The target is the protein with UniProt accession Q0ATU2.

Target sequence (residues cited without a prefix): MLDKKARIRTSREYRNVFEKGKRLSGRFLIIYYVENALDNNRFGFITNKKIGMAVIRNRIKRQLRAIVREYQGQVKNKHDIVLVARAGIGKSSFEGMEKDYIAIMKKAGLFARNANKID

Starting antibody Fv (heavy chain H:, light chain L:, each numbered sequentially): VH: QVQLVQSGAEVKKPGASVKVSCKASGYTFTSYDINWVRQATGQGLEWMGWMNPDSGSTGYAQKFQGRVTMTRNTSISTAYMELSSLRSEDTAVYYCARDLGYDSGEFYFDYWGQGTTVTVSS VL: QSVLTQPPSVSAAPGQKVTISCSGSSSNIGSNYVSWYQQLPGTAPKLLIYDNNKRPSGIPDRFSGSKSGTSATLGITGLQTGDEADYYCGTWDSSLSAGYVFGGGTKLTVL

In silico complex, binder last:
């Protein structure tokens, strides 16, 4: 589970990322990201109602949080990052979401050198 | 059948710009990034950057930052690479290539265009 | 100067084996999977190996790849005259301005 200080929590914080940040789309995910003024990263997760019922949306959020936690030690600090689930994500596997996340984060330049899973 | 078909050869003077097109077919154009790679005569492959057709986002190699612009028109499944302030050193064959990174988490180019020769001479 | 170092050329007789090395660093080969591309004379490059050692459909098993540490190797057995080409390794590099990098290329001559 992500630490409380590593979470984007307020509407203002989310709005800042969407308004000021860069956007990059993969197969299942869209990320928005912007530098912050903190010493750490913060992550936010969005699933809209078009993805499915609340049970499905909550499962996807849990899976995305697990992926982010697994790689968080490899993410360059001082970024606010919002992961937005695309409509087709309900048909993906955990592995498919993970590969998509890795590719997106590499292209965004957000992974540090020697990016490996954290056990 | 995946195909990437590029525009024809170009001859340019130094200081001009060139815009090469790459028309994709046989797959969902917005699902995979297009990369541009060039090769001067008798030289190796040089990666120029990637372009995400869905968002229009790009990432350019530092060498080309400020001179290259990569764009697309999703309605005709076509990617474009424009290189400005041309010099004789920009004489090369320019390729577009599809990357499968979003499927694998690793980057490689499974289909390539036929190449577009750009000659820069006075 | 290429980020990934390959020998400029290799040669061998038909039926023999060659290997082509690709040397990089921890920010590229050490952290990312390697691909290999074949470029026949006058043609566009073609994907030969991906994910270090996997072959796309249509690539015969006499082409092989491996990776150890910050180095990768392309192996070709049963050489044929049609294998005369330039061979490039490529991978993602996570240093400075993250991006893709190629080796300088290796010209294979089949004598």

All structures and effects on binding described here are computed, and none has been measured.

## Design 1

The replacements H:p.Thr30Glu and H:p.Ser57Asp are together predicted to boost binding. In CDR-H2, H:Ser57 hydrogen-bonds to the backbone of target Arg23. H:Asp57 instead forms a salt bridge with that arginine, lies against Leu24 and hydrogen-bonds to the Ser25 backbone, while H:Tyr102 loses contact with Ile104. Neither residue at H:30 engages the target steadily, so the likelier source of the gain is the carboxylate, which suits both the charge and the exposed backbone of this strand. This design becomes the parent sequence.

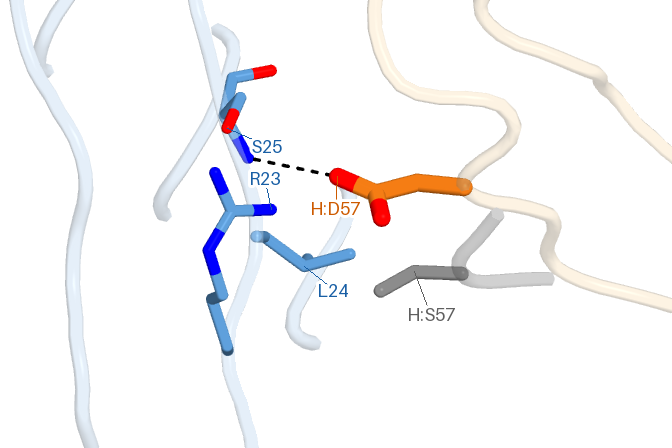
H:p.Ser57Asp is shown with the old side chain in gray, the new one in orange and target Arg23, Leu24 and Ser25 in blue. These views use one predicted model apiece and draw its polar contacts as dashes; the discussion ignores those that don't recur across predictions.

## Design 2

With H:p.Glu30Thr and H:p.Ser104Tyr, the antibody is predicted to bind slightly more weakly than the parent sequence. The backbone of H:Ser104, in CDR-H3, hydrogen-bonds to Lys99 on a target helix, whereas the tyrosine only grazes that lysine. L:Ser31 gains contact with Asn114, and H:30 still has no steady partner. The larger side chain may cost a polar interaction while burying little in return. Neither replacement is kept.

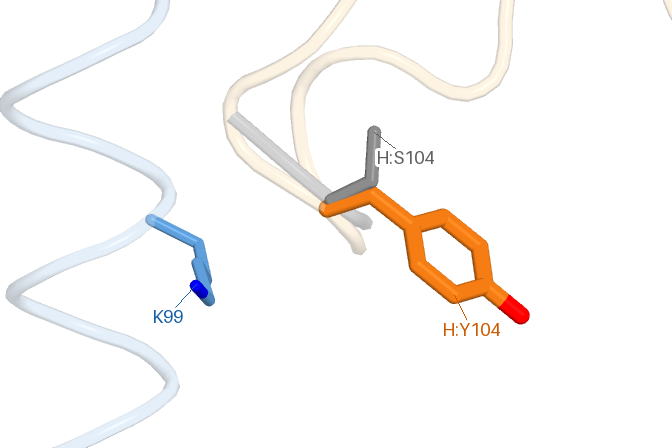
H:p.Ser104Tyr is shown beside target Lys99.

## Design 3

Combining H:p.Glu30Thr with H:p.Asp57His is predicted to diminish binding. Histidine rests against Arg23 and Leu24 but lacks the aspartate's salt bridge to Arg23 and its hydrogen bond to the Ser25 backbone. This suggests that the strand rewards charge pairing and hydrogen bonding more than surface contact alone. The parent sequence stands.

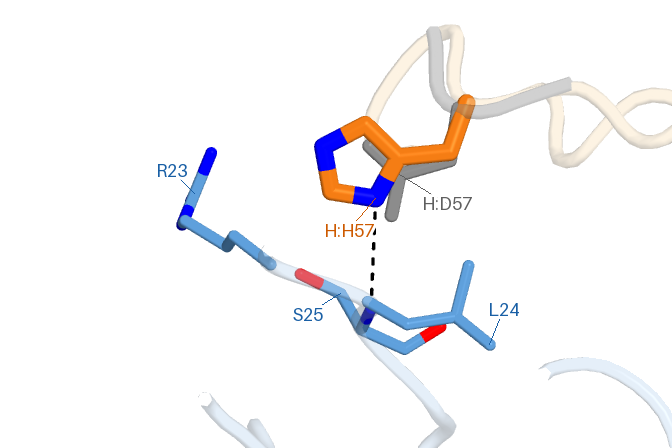
H:p.Asp57His is shown with target Arg23, Leu24 and Ser25.

## Design 4

The pair H:p.Glu30Thr and H:p.Tyr108Trp is predicted to leave binding essentially unchanged. Neither H:30 in CDR-H1 nor H:108 in CDR-H3 makes a persistent target contact, before or after replacement. Unless opposing effects cancel, H:Glu30 contributes little, which supports H:Asp57 as the useful change in design 1. The pair is not carried forward.

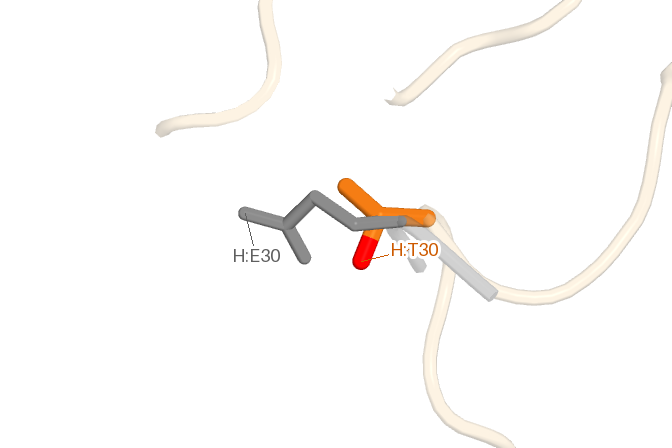
H:p.Glu30Thr is shown with no target residue near enough to draw.

## Design 5

A design carrying H:p.Glu30Thr and H:p.Tyr102Phe is predicted to bind far more weakly. In the parent sequence, H:Tyr102 of CDR-H3 sits against Gly26 and Arg27 in a target loop and Ala103 in the helix. The variant cannot be placed reliably on the target, so its contacts are unknown.

Because the reversion at H:30 is tolerated in design 4, the missing tyrosine hydroxyl is the probable cause. It hydrogen-bonds to the Ser25 backbone in the starting model, but that bond is not seen in the parent sequence, so the contacts do not fully explain the loss. Both replacements are discarded.

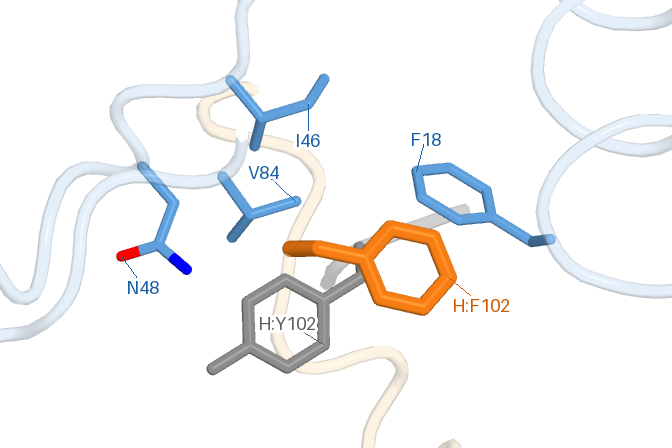
H:p.Tyr102Phe is shown with the old binder overlaid on the new pose, near target Phe18, Ile46, Asn48 and Val84.

## Design 6

Introducing H:p.Glu30Thr with H:p.Tyr32Trp is predicted to diminish binding. H:Tyr32 in CDR-H1 only brushes Arg27, and tryptophan makes fuller contact, but the neighbouring H:Ser31 loses its backbone hydrogen bond to that arginine. Elsewhere, L:Ser31 gains packing and a hydrogen bond with Asn114. The bulky indole may disturb a polar arrangement around Arg27 that is worth more than the added contacts. The parent sequence is retained.

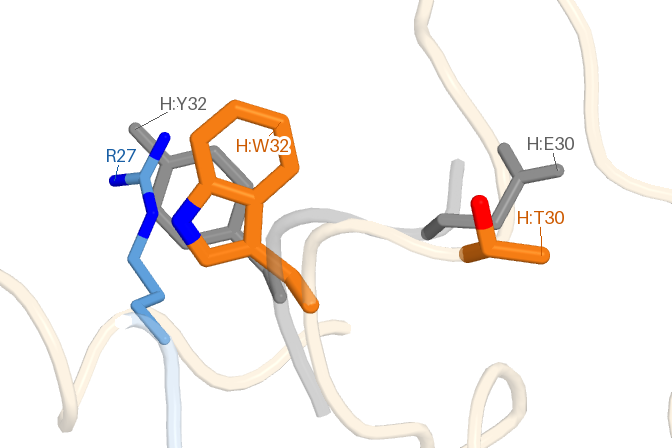
H:p.Tyr32Trp and H:p.Glu30Thr are shown with target Arg27.

## Design 7

With H:p.Glu30Thr, L:p.Asn32Asp and L:p.Ser94His, the antibody is predicted to bind slightly more tightly. In CDR-L1, L:Asp32 turns the asparagine's hydrogen bond with Lys106 into a salt bridge and also meets Asn114. In CDR-L3, where serine only skims the target, L:His94 lies against Lys106, Phe111, Ala112 and Arg113. It hydrogen-bonds to the Phe111 backbone and, through its own backbone, to Lys76.

Nearby, L:Ser31 gains contact with Arg113 and a backbone hydrogen bond with Asn114, and L:Tyr33 bonds to Asn116. Better charge pairing and fuller coverage of the target's C-terminal loop may both help, but their shares cannot be separated. All three replacements enter the parent sequence.

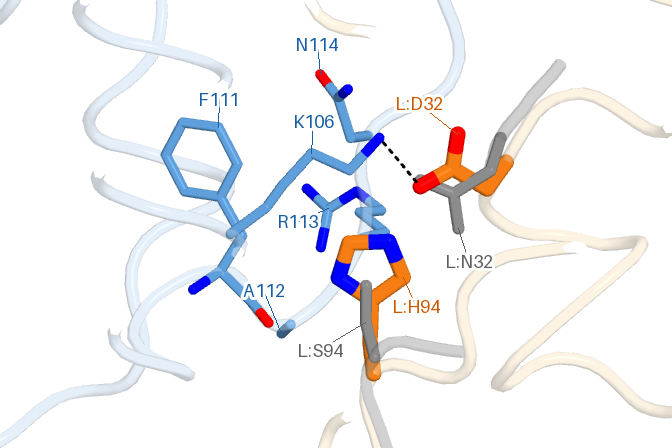
L:p.Ser94His and L:p.Asn32Asp are shown with target Lys106, Phe111, Ala112, Arg113 and Asn114.

## Design 8

Together, H:p.Leu100Val, H:p.Glu106Thr and L:p.Ser31Tyr have little predicted effect on binding. L:Tyr31 gives up the serine's backbone bond with Asn114, spreads across Phe111, Ala112 and Arg113, and hydrogen-bonds to Gln74 and the Ala112 backbone. H:Thr106 forfeits the glutamate's salt bridge to target Lys106, and H:100 has no steady contact in either form. L:Trp92 gains a bond to the Lys106 backbone, while the light chain loses those to Asn116 and Lys76. Gains and losses may balance, and the parent sequence stays.

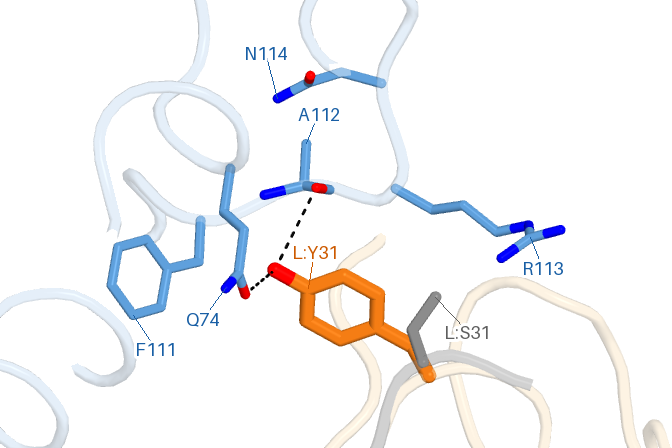
L:p.Ser31Tyr is shown with target Gln74, Phe111, Ala112, Arg113 and Asn114.

## Design 9

On its own, H:p.Tyr102Gln is predicted to diminish binding sharply. The tyrosine rests on Arg27 and Ala103 in the parent sequence, whereas the glutamine variant yields no dependable model of the complex. Here the loss belongs to this position alone. Taken with design 5, it suggests that neither a polar group nor an aromatic ring suffices, and that the site needs both. H:Tyr102 is kept.

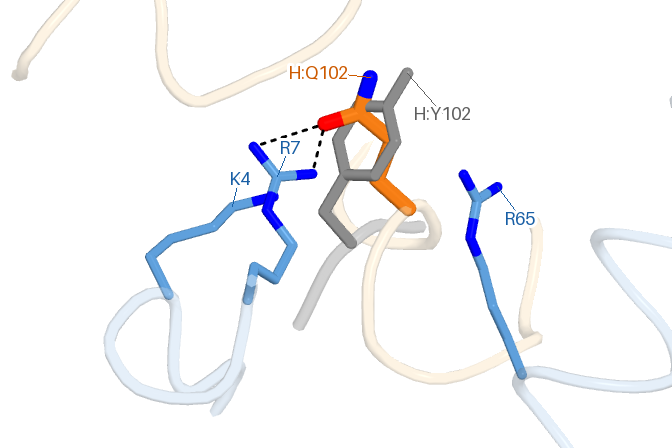
H:p.Tyr102Gln is shown with the old binder overlaid on the new pose, near target Lys4, Arg7 and Arg65.

## Design 10

After L:p.Ser31Ala and L:p.Asp32Asn, predicted binding is about the same. L:Ala31 touches Asn114 without the serine's backbone bond, and L:Asn32 offers Lys106 a hydrogen bond in place of a salt bridge. Among other shifts, Asn116 exchanges its bond to L:Tyr33 for bonds to H:Gly105 and H:Glu106. The charge at L:32 thus seems dispensable here, perhaps because H:Glu106 also pairs with Lys106. Neither replacement is adopted.

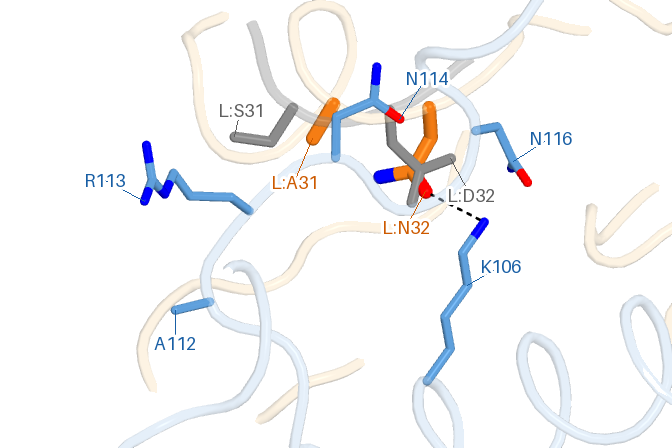
L:p.Ser31Ala and L:p.Asp32Asn are shown with target Lys106, Ala112, Arg113, Asn114 and Asn116.

## Design 11

The CDR-H3 replacements H:p.Leu100Ser and H:p.Glu106Thr are predicted to boost binding slightly. Neither residue at H:100 holds a target contact. H:Thr106 only brushes Lys106 and Asn114, leaving L:Asp32 as the lysine's salt-bridge partner. The backbone of H:Asp103 gains a hydrogen bond to Lys99, while L:Tyr33 releases Asn116. These contacts do not clearly explain the gain, which may reflect a small adjustment of the loop. Both replacements join the parent sequence.

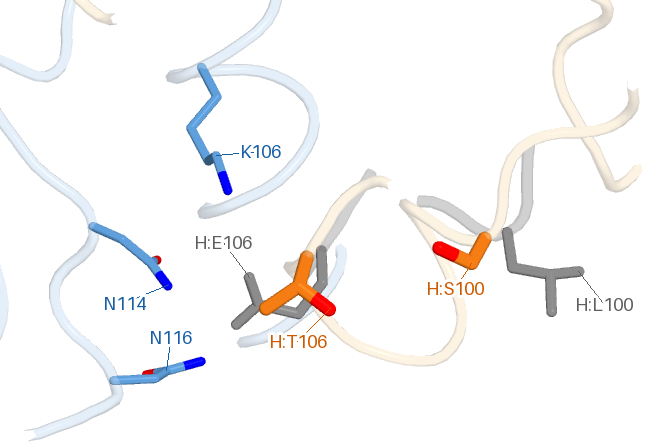
H:p.Glu106Thr and H:p.Leu100Ser are shown with target Lys106, Asn114 and Asn116.

## Design 12

The variant with H:p.Phe107Tyr and L:p.Asp32Asn is predicted to bind more weakly. H:Phe107 in CDR-H3 covers Ala103, Lys106 and Lys107 on the target helix, but tyrosine retains only Lys107. L:Asn32 loses the salt bridge to Lys106 and the contacts with Asn114. H:Tyr102 also shifts from Arg27 toward Ile104 and Lys107, and the H:Asp103 bond to Lys99 disappears.

The added hydroxyl may fit poorly against the helix, or the charge at L:32 may matter more without H:Glu106. This design cannot distinguish the two, and it is set aside.

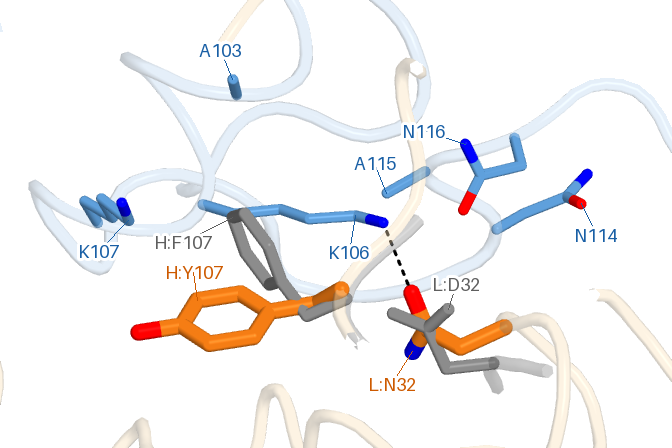
L:p.Asp32Asn and H:p.Phe107Tyr are shown with target Ala103, Lys106, Lys107, Asn114, Ala115 and Asn116.

## Design 13

In combination, H:p.Tyr32Thr, H:p.Ser104Tyr and L:p.Asp32Asn are predicted to diminish binding greatly. In the parent sequence, H:Tyr32 lightly touches Arg27, H:Ser104 grazes Lys99 and Asn116, and L:Asp32 engages Lys106 and Asn114. No trustworthy binding geometry emerges for the variant, so new contacts cannot be read. The latter two replacements have milder outcomes in earlier designs, which points to H:Thr32 or to a cumulative effect without establishing either. None is retained.

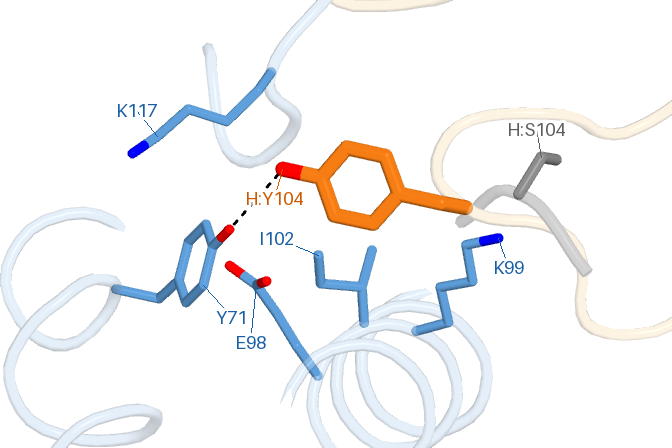
H:p.Ser104Tyr is shown with target Tyr71, Glu98, Lys99, Ile102 and Lys117.

## Design 14

With H:p.Ser100Val, L:p.Ser31Tyr and L:p.His94Ser, the antibody is predicted to bind about as tightly as the parent sequence. L:Ser94 keeps only glancing contacts and loses the histidine's hydrogen bonds to Lys76 and Phe111. L:Tyr31 covers Ala112, Arg113 and Asn114 but lacks the backbone bond to Asn114. H:100 still has no steady partner, and H:Asp103 loses its bond to Lys99. The tyrosine could be compensating for the histidine, or both positions may simply be tolerant. The parent sequence is unchanged.

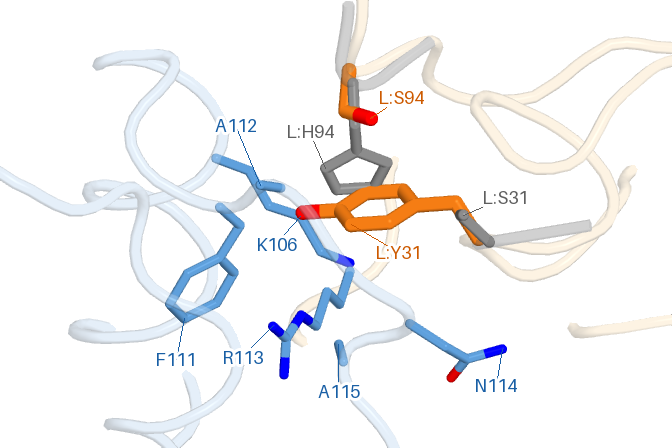
L:p.Ser31Tyr and L:p.His94Ser are shown with target Lys106, Phe111, Ala112, Arg113, Asn114 and Ala115.

## Design 15

The set H:p.Ser100Val, L:p.Ser31Ala and L:p.His94Ser makes no appreciable difference to predicted binding. The histidine's close contacts and the H:Asp103 bond to Lys99 are again lost, while L:Ala31 touches Asn114 and hydrogen-bonds to it through its backbone. Since alanine fares about as well as tyrosine in the same background, tolerance along this target loop is more plausible than compensation by a large ring. These replacements are not carried forward.

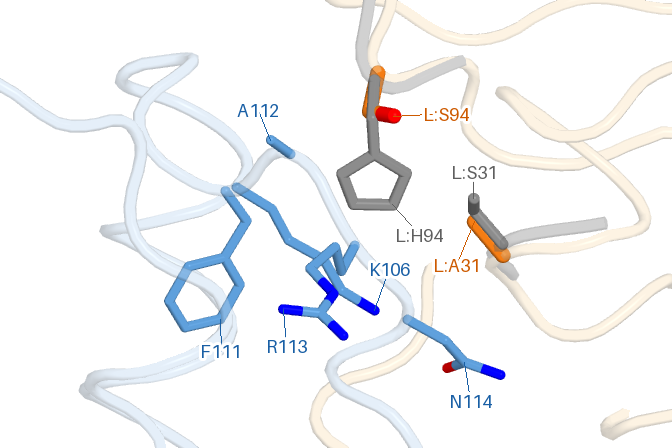
L:p.His94Ser and L:p.Ser31Ala are shown with target Lys106, Phe111, Ala112, Arg113 and Asn114.

## Final sequence and target preferences

Design 11 is the best overall and is predicted to bind far more tightly than the starting antibody. It carries H:p.Ser57Asp, H:p.Leu100Ser, H:p.Glu106Thr, L:p.Asn32Asp and L:p.Ser94His, and its interface is modelled with confidence.

Final sequence: VH: QVQLVQSGAEVKKPGASVKVSCKASGYTFTSYDINWVRQATGQGLEWMGWMNPDSGDTGYAQKFQGRVTMTRNTSISTAYMELSSLRSEDTAVYYCARDSGYDSGTFYFDYWGQGTTVTVSS VL: QSVLTQPPSVSAAPGQKVTISCSGSSSNIGSDYVSWYQQLPGTAPKLLIYDNNKRPSGIPDRFSGSKSGTSATLGITGLQTGDEADYYCGTWDHSLSAGYVFGGGTKLTVL

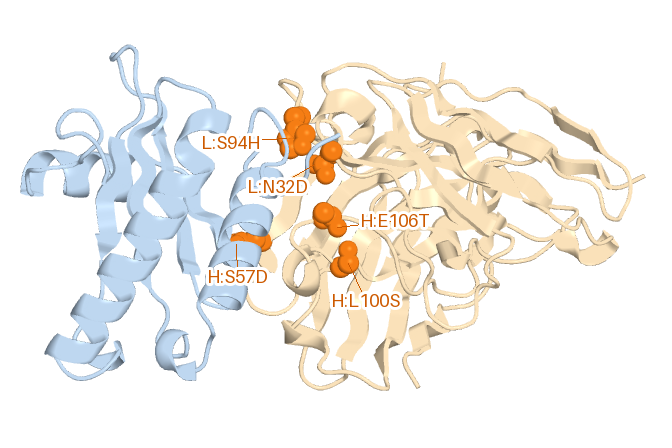
The final complex is shown with the target in pale blue, the binder in pale orange and the side chains that differ from the start as orange spheres.

The predictions favor a binder that meets this basic surface with well-placed carboxylates. The best-supported gain is aspartate at H:57, which pairs with Arg23 and bonds to the strand backbone. Aspartate at L:32 suits Lys106, although asparagine is tolerated while H:Glu106 is present. Untested but consistent with this pattern, H:Asp33 and H:Asp99 pair with Lys107, H:Asp54 with Arg86, and H:Asp103 with Arg27. Not every acid is needed, as the final design does without H:Glu30 and H:Glu106.

At the centre, the predictions favor tyrosine at H:102, between the Arg27 loop and the helix, and probably phenylalanine at H:107, with the unvaried H:Trp50 and L:Trp92 also lying against Lys107. The edge is more permissive: L:31 accepts serine, alanine or tyrosine, and L:94 histidine or serine, so extra contacts there need not improve predicted binding.

The predictions argue most strongly against replacing H:Tyr102, and also against histidine at H:57. More tentatively, because these changes appear only in combinations, they disfavor tyrosine at H:104 or H:107 and tryptophan or threonine at H:32.